Client: What is the starting design, and how does it sit on the target?

Consultant: It is a nanobody against a DUF1573 domain-containing protein from Desulfobacula sp.

Target: MKKKTIFYLIWVIVFSISSCYAQDWELIGEKSVVGKKKVTDIEINNQGTSYKKIRFGVKNTALTIRKIIAYSQDGQKYEIDSPSYIKKDEFSPSISFSEKGIKLIKVRLIYRTKRHVIVQLYGIKAST

Starting nanobody: EVQLQASGGGLVQAGGSLRLSCAASGSSFKVLDMAWYRQSPGKERELVAKSYFEHTYLADSVKGRFTISNDAAKNTVDLQMNSLKPEDTAVYYCNAEIVYDGDPDGDVEDVWGQGTQVTVSS

Predicted structure:
Amino acid sequence: MKKKTIFYLIWVIVFSISSCYAQDWELIGEKSVVGKKKVTDIEINNQGTSYKKIRFGVKNTALTIRKIIAYSQDGQKYEIDSPSYIKKDEFSPSISFSEKGIKLIKVRLIYRTKRHVIVQLYGIKAST
Amino acid sequence: EVQLQASGGGLVQAGGSLRLSCAASGSSFKVLDMAWYRQSPGKERELVAKSYFEHTYLADSVKGRFTISNDAAKNTVDLQMNSLKPEDTAVYYCNAEIVYDGDPDGDVEDVWGQGTQVTVSS
């Protein structure tokens, strides 16, 4: 009884800690692009949702990001001159906004790739 | 080099209307977005209206009075200004975000018009 009860408590604690530790990254946009183009826009259905962090994932092939421009619902734009190289099935470094976040409507990428790439945009919601 | 040419400013009575127009011209470029900004004496330049994709931004001070429209085939953006107030008096600037076709290291560039004066008398 005591050993099984302690095992359950440890299991619940580990499970709870894992849930609290897990990042709440959600897929908020996706775009398929080719190497001949160097600028693309990833649109987000941002129905008043504020995001405090974003990052990119890539599928099919690697992607070089040269510049990122984030556009908010209030008309502000945020230029992020943070070049990165993202291998297939990996994530970019995260980009942080304020703790209140921004109501994101689209992200513009200036990029390079050799062939077709699927670019996935992930975000973490700001606290309400 | 891309140039923006704006027209349509002038003097108007309060409650009147003006239409500003702006055209981008040049070689081997693509317009991504176009916008109207304004600057009053002693104030910072502010975004008035921007047209991109299916979304349109309008500053709170002009909502319901101003309308932005663009013609992608002509690389033009228009600002229809109705029910004008003395507070709308400013120099209005056209802006375009562009990319050049033949530049392998190309970036998105902001191009600005010369500005056009709008004066609303009370």

Numbering runs sequentially along each chain, without an antibody scheme. All structures and binding effects here are computed, and none has been tested experimentally.

The nanobody covers a lysine- and arginine-rich face made mostly of strands. Its Asp33, Glu97, Asp107 and Asp110 form salt bridges there, CDR2 lies against the target's Ile105 and the turn around Gly75, and the CDR3 backbone hydrogen-bonds to the target's Lys38, Arg66 and Arg112.

Client: What happens with aspartate 33 to glutamine, tyrosine 52 to lysine and tyrosine 57 to phenylalanine in the nanobody?

Consultant: The design ranks far worse, with no reliable placement. Asp33 in CDR1 pairs with the target's Lys106 and Arg108, while in CDR2 Tyr52 rests on Ile105 and Lys106, and Tyr57 on Asp74 and Gly75. Removing a negative charge and adding a positive one plausibly suits this basic patch poorly.

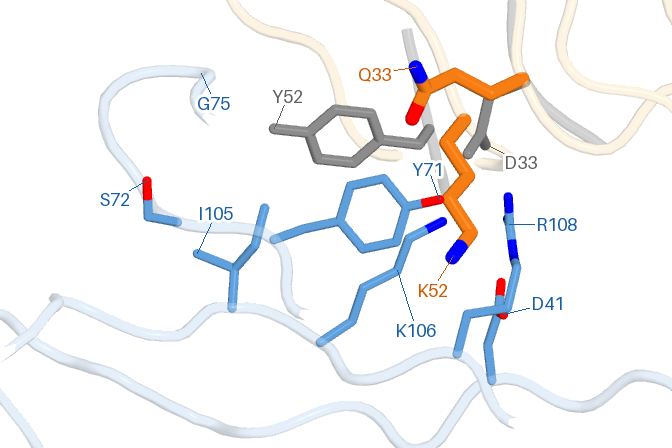
Tyrosine 52 to lysine and aspartate 33 to glutamine, overlaid on the earlier pose near the target's Ile105, Lys106 and Arg108, with old side chains gray, new ones orange and target residues blue. Dashes in these pictures mark polar contacts in a single prediction; a bond that most other predictions lack is treated as absent in the text.

Client: And aspartate 33 to histidine with lysine 50 to tyrosine?

Consultant: The modelled interaction gets much weaker. Replacing Lys50 in CDR2 removes a positive charge near the target's Lys77, but histidine cannot be expected to keep Asp33's salt bridges. The pose is too uncertain to separate those effects.

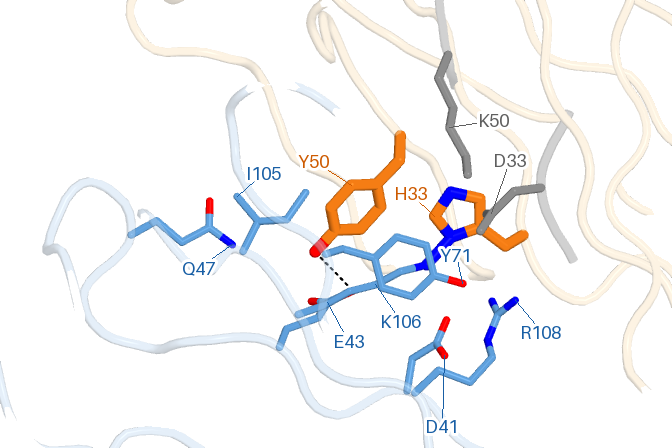
Aspartate 33 to histidine and lysine 50 to tyrosine, with the target's Tyr71, Lys106 and Arg108.

Client: What about histidine 55 to tyrosine and glycine 106 to phenylalanine?

Consultant: That ranks far below the baseline, the best design so far, and finds no dependable pose. His55 in CDR2 touches the target's Ile105, and the backbone of Gly106 in CDR3 bonds to Arg66. A bulky ring replacing glycine might crowd that loop.

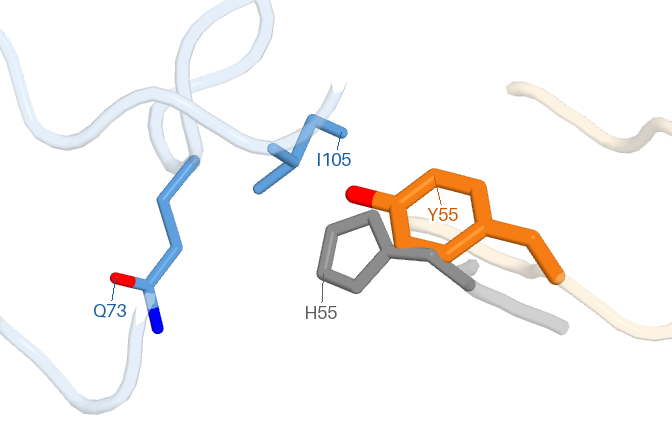
Histidine 55 to tyrosine, overlaid on the earlier pose beside the target's Gln73 and Ile105.

Client: How about leucine 32 to asparagine, tyrosine 52 to leucine and tyrosine 57 to tryptophan?

Consultant: It is expected to be a much weaker binder. Leu32 in CDR1 leans on the target's Arg108, and asparagine offers less nonpolar surface. Both CDR2 packing residues also change shape, and without a credible pose the cause stays open.

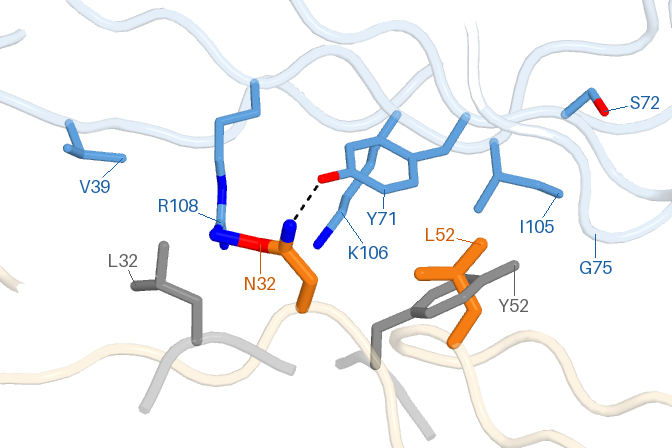
Tyrosine 52 to leucine and leucine 32 to asparagine, near the target's Ile105, Lys106 and Arg108.

Client: What does aspartate 110 to tyrosine do alone?

Consultant: It ranks far worse, and the placement becomes uncertain. Asp110 in CDR3 bridges to the target's Lys77 while sitting near the like-charged Glu79. The bridge seems to matter more than relieving that repulsion, though tyrosine's bulk could also hurt.

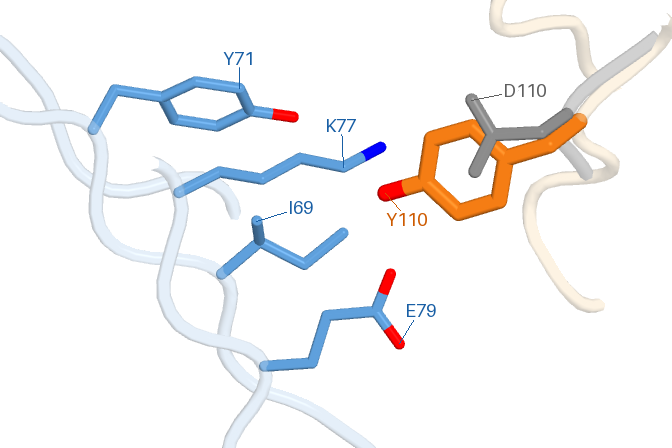
Aspartate 110 to tyrosine, overlaid on the earlier pose by the target's Lys77 and Glu79.

Client: And aspartate 107 to leucine?

Consultant: The modelled interaction weakens sharply, leaving no trustworthy pose. Asp107 in CDR3 both lies against the target's Lys67 and pairs with its charge. Leucine has no polar group to offer the lysine, which may explain the loss.

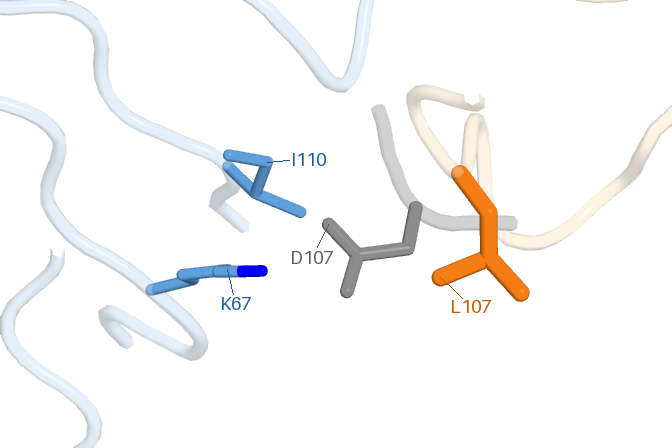
Aspartate 107 to leucine, beside the target's Lys67 and Ile110.

Client: What about valine 108 to leucine?

Consultant: This design also ranks much worse and has no settled placement. Val108 in CDR3 nestles against the target's Val39 and Ile110. Leucine is also hydrophobic, so its extra length or different branching is the likely problem.

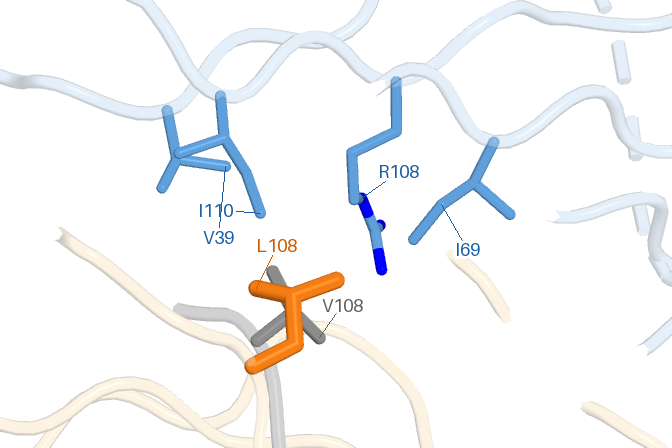
Valine 108 to leucine, among the target's Val39, Ile69 and Ile110.

Client: And aspartate 110 to asparagine?

Consultant: A far weaker binder is predicted, again without a reliable pose. Asparagine keeps roughly the shape but drops the charge. Together with the tyrosine result, that points to the salt bridge with the target's Lys77 as what matters.

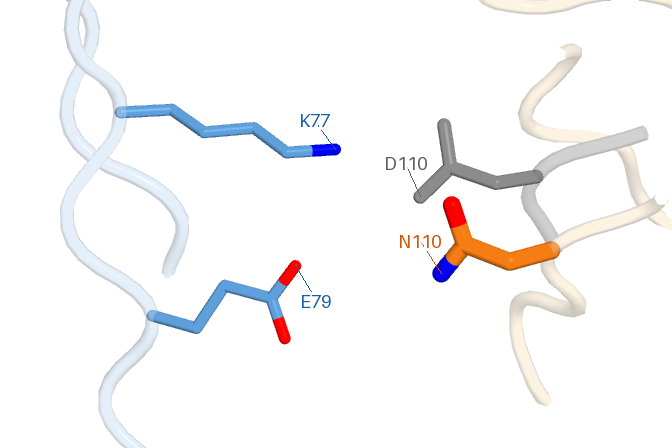
Aspartate 110 to asparagine, near the target's Lys77 and Glu79.

Client: How do aspartate 33 to serine, tyrosine 52 to histidine and valine 108 to methionine fare?

Consultant: They rank far worse, with the placement unresolved. Serine gives up the charge facing the target's Lys106 and Arg108, histidine puts a smaller ring by Ile105, and methionine lengthens the side chain by Ile110. Any of these could contribute.

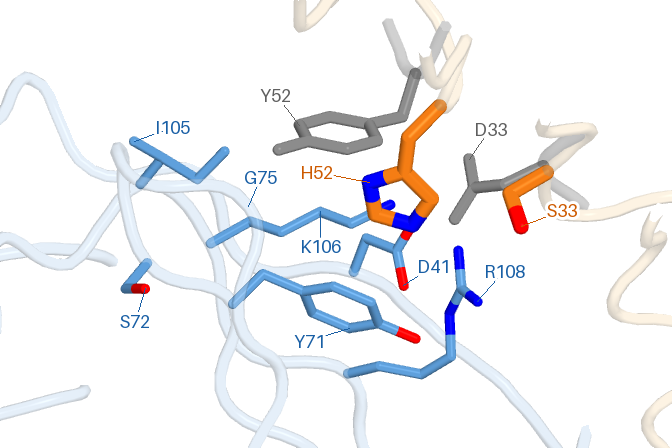
Tyrosine 52 to histidine and aspartate 33 to serine, overlaid on the earlier pose near the target's Ile105, Lys106 and Arg108.

Client: What about aspartate 33 to tyrosine with tyrosine 57 to threonine?

Consultant: The modelled interaction is much weaker, and no convincing pose emerges. Position 33 again loses its charge, while threonine has less surface for the target's Asp74 and Gly75. Asp33 looks important, but its replacements all come with other changes.

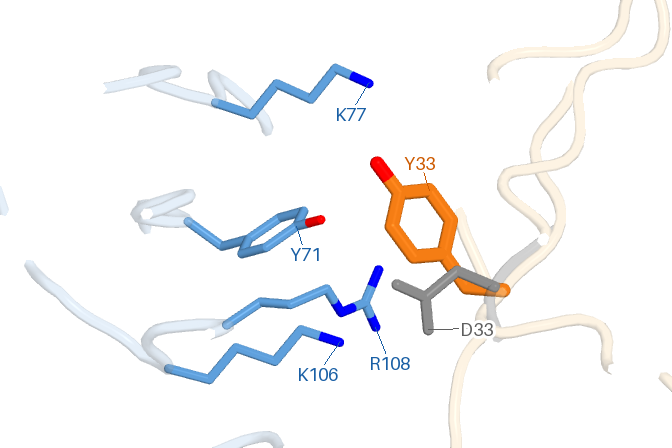
Aspartate 33 to tyrosine, overlaid on the earlier pose by the target's Lys106 and Arg108.

Client: And tyrosine 52 to methionine?

Consultant: That ranks far better and becomes the baseline. Where tyrosine rests on the target's Ile105 and Lys106, methionine settles against Tyr71. A flexible sulfur-containing chain often fits aromatic rings well, which may be the advantage. The gain comes despite the nanobody's Tyr100 and Asp103 losing backbone bonds to the target's Lys38, and Asp107 losing its packing on Lys67.

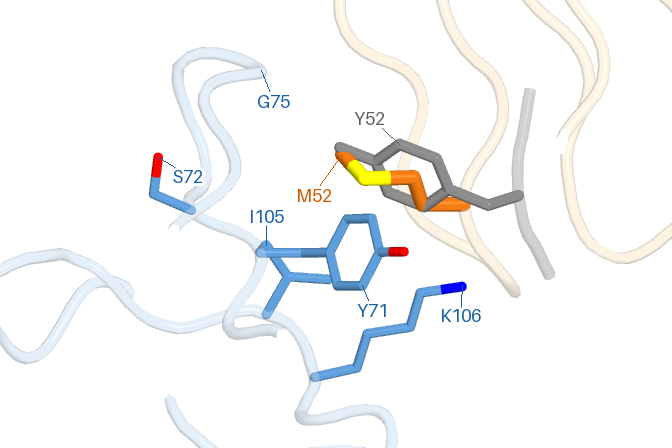
Tyrosine 52 to methionine, with the target's Tyr71, Ile105 and Lys106.

Client: With Met52 in place, what do leucine 32 to phenylalanine and aspartate 110 to threonine do?

Consultant: The design is expected to bind much more weakly, and its pose is unreliable. Phenylalanine enlarges the residue against the target's Arg108, and threonine removes the charge paired with Lys77. The earlier results at 110 make threonine the likelier cause.

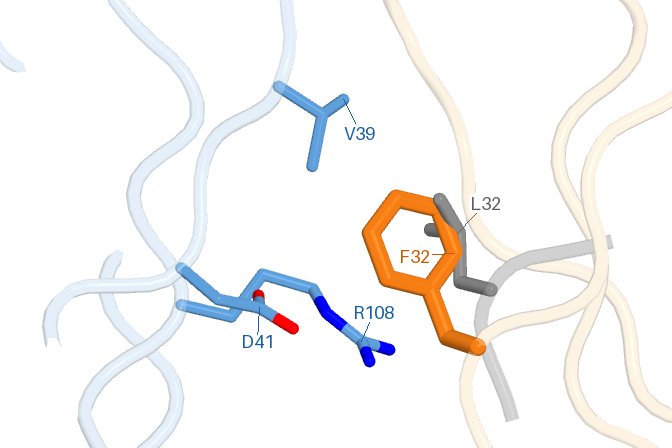
Leucine 32 to phenylalanine, near the target's Val39, Asp41 and Arg108.

Client: How about glutamate 54 to serine, histidine 55 to tyrosine and glycine 106 to proline?

Consultant: The modelled interaction gets stronger, and all three carry forward. Glu54 in CDR2 has no stable partner, whereas serine hydrogen-bonds to the target's Glu43 and removes a like charge. Tyr55 keeps the Ile105 contact, lies against Gln73 and bonds to its backbone. Gly106 only grazes the target in the baseline, while proline rests on Lys38 and makes a backbone bond to Arg66, perhaps steadying the loop. Asp110 ends up near the target's Glu79 again.

The credit is shared, but Tyr55's presence here suggests that Phe106 caused the earlier drop.

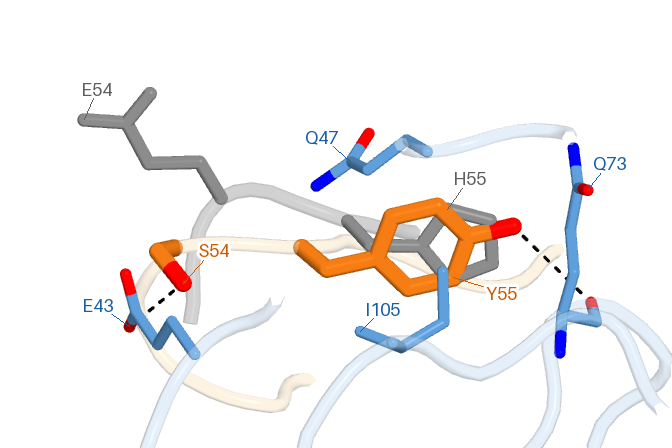
Histidine 55 to tyrosine and glutamate 54 to serine, with the target's Glu43, Gln73 and Ile105.

Client: What about phenylalanine 53 to glycine and glycine 102 to leucine?

Consultant: This ranks better and is the new baseline. Phe53 in CDR2 has no lasting contact by now, and glycine only brushes the target's Glu43 and Lys106. Position 102 in CDR3 has no consistent partner before or after. The effect may be indirect: Ser54 adds a backbone bond to Glu43, Glu97 packs against Lys77, and Asp110 is no longer close to Glu79, though Met52 loses a contact with Lys106.

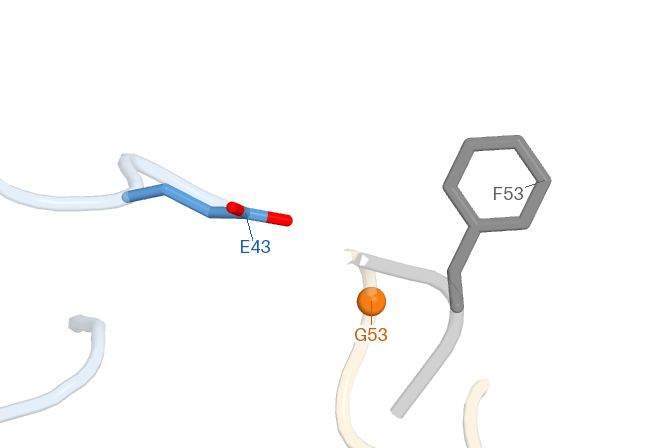
Phenylalanine 53 to glycine, beside the target's Glu43.

Client: And serine 54 to asparagine, proline 104 to aspartate and valine 108 to tryptophan?

Consultant: It ranks far worse. Asn54 keeps a hydrogen bond to the target's Glu43 but loses the backbone one. In CDR3, Asp104 trades proline's backbone bonds to Lys38 and Arg112 for a salt bridge with Arg112. Trp108 retains valine's contacts with Ile69 and Ile110 and reaches Glu79. The nanobody's Asp103 regains its bond to Lys38, but Asp107 loses its bridge to Lys67 and Asp110 nears Glu79. Tryptophan may displace the loop, consistent with the other larger residues at 108.

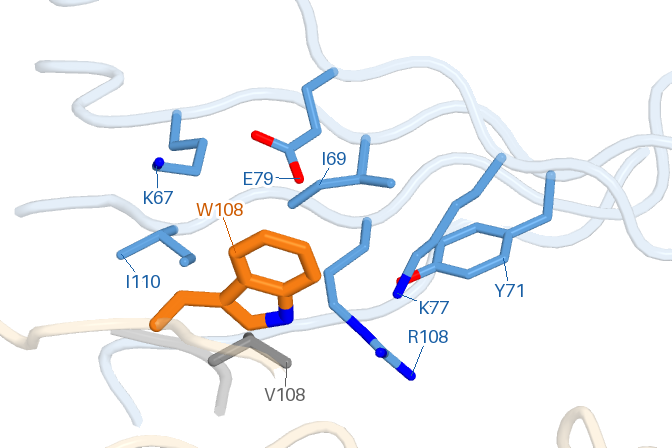
Valine 108 to tryptophan, among the target's Lys67, Ile69, Glu79 and Ile110.

Client: What does leucine 32 to phenylalanine do alone?

Consultant: The ranking is essentially unchanged, so Leu32 stays. The ring keeps the contact with the target's Arg108 and reaches Val39 and Asp41, while Met52 picks up Ile105, all without evident benefit. That tolerance further implicates Thr110 in the earlier pairing.

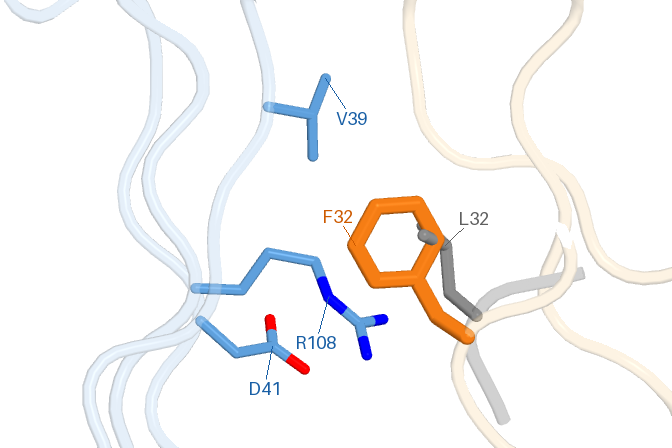
Leucine 32 to phenylalanine, with the target's Val39, Asp41 and Arg108.

Client: And aspartate 105 to tyrosine with aspartate 107 to asparagine?

Consultant: Predicted binding stays about level, and the baseline stands. In CDR3, Tyr105 lies against the target's Arg66 in place of salt bridges to Arg66 and Arg112, and Pro104 loses its backbone bond to Lys38. Asn107 swaps the salt bridge to Lys67 for a hydrogen bond. Given the leucine result, polarity may matter more than charge at 107.

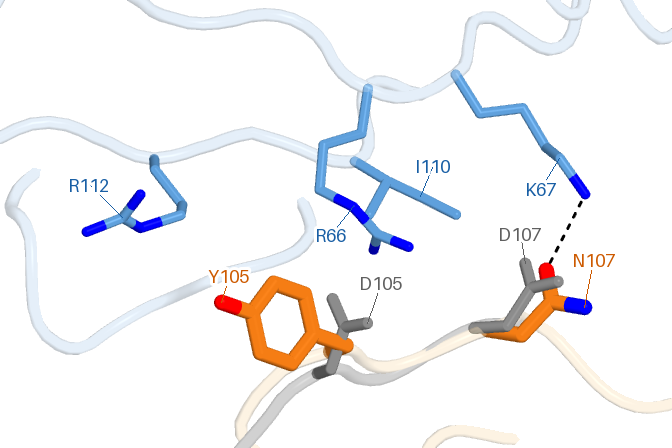
Aspartate 105 to tyrosine and aspartate 107 to asparagine, near the target's Arg66, Lys67 and Arg112.

Client: Which design is best overall?

Consultant: The one carrying Met52, Gly53, Ser54, Tyr55, Leu102 and Pro106. It ranks far better than the start and has a confidently predicted interface.

Its sequence: EVQLQASGGGLVQAGGSLRLSCAASGSSFKVLDMAWYRQSPGKERELVAKSMGSYTYLADSVKGRFTISNDAAKNTVDLQMNSLKPEDTAVYYCNAEIVYDLDPDPDVEDVWGQGTQVTVSS

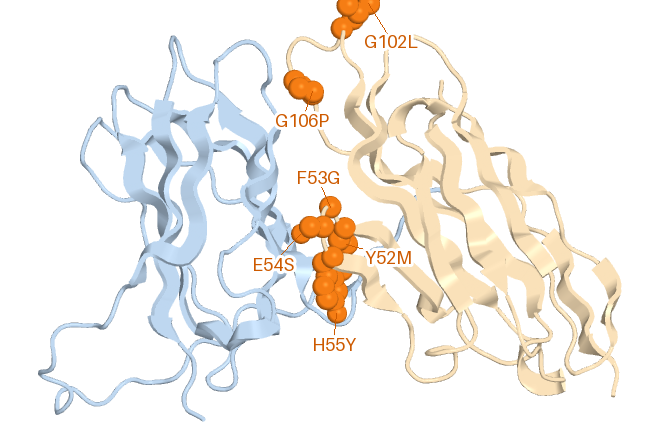
The whole final complex, with the target pale blue, the nanobody pale orange and side chains that differ from the start as orange spheres.

Client: So what does this target want from a binder?

Consultant: The predictions favor acidic nanobody residues facing the target's Lys77, Lys106 and Arg108. The evidence is clearest for Asp110, confounded for Asp33, and purely structural for Glu97, which bridges to Lys77 and Arg108.

In CDR2 they favor methionine at 52 against the target's Tyr71 and, as a group, a small polar residue at 54 for Glu43 and tyrosine at 55 for Gln73 and Ile105. In CDR3 they favor compact valine at 108 against Ile69 and Ile110, a polar partner for Lys67 at 107, and backbone bonds from Pro104 and Pro106 to Lys38, Arg66 and Arg112.

They argue against neutralizing 110, enlarging 108 or making 107 hydrophobic and, more tentatively, against removing the charge at 33 or putting an aromatic ring at 106.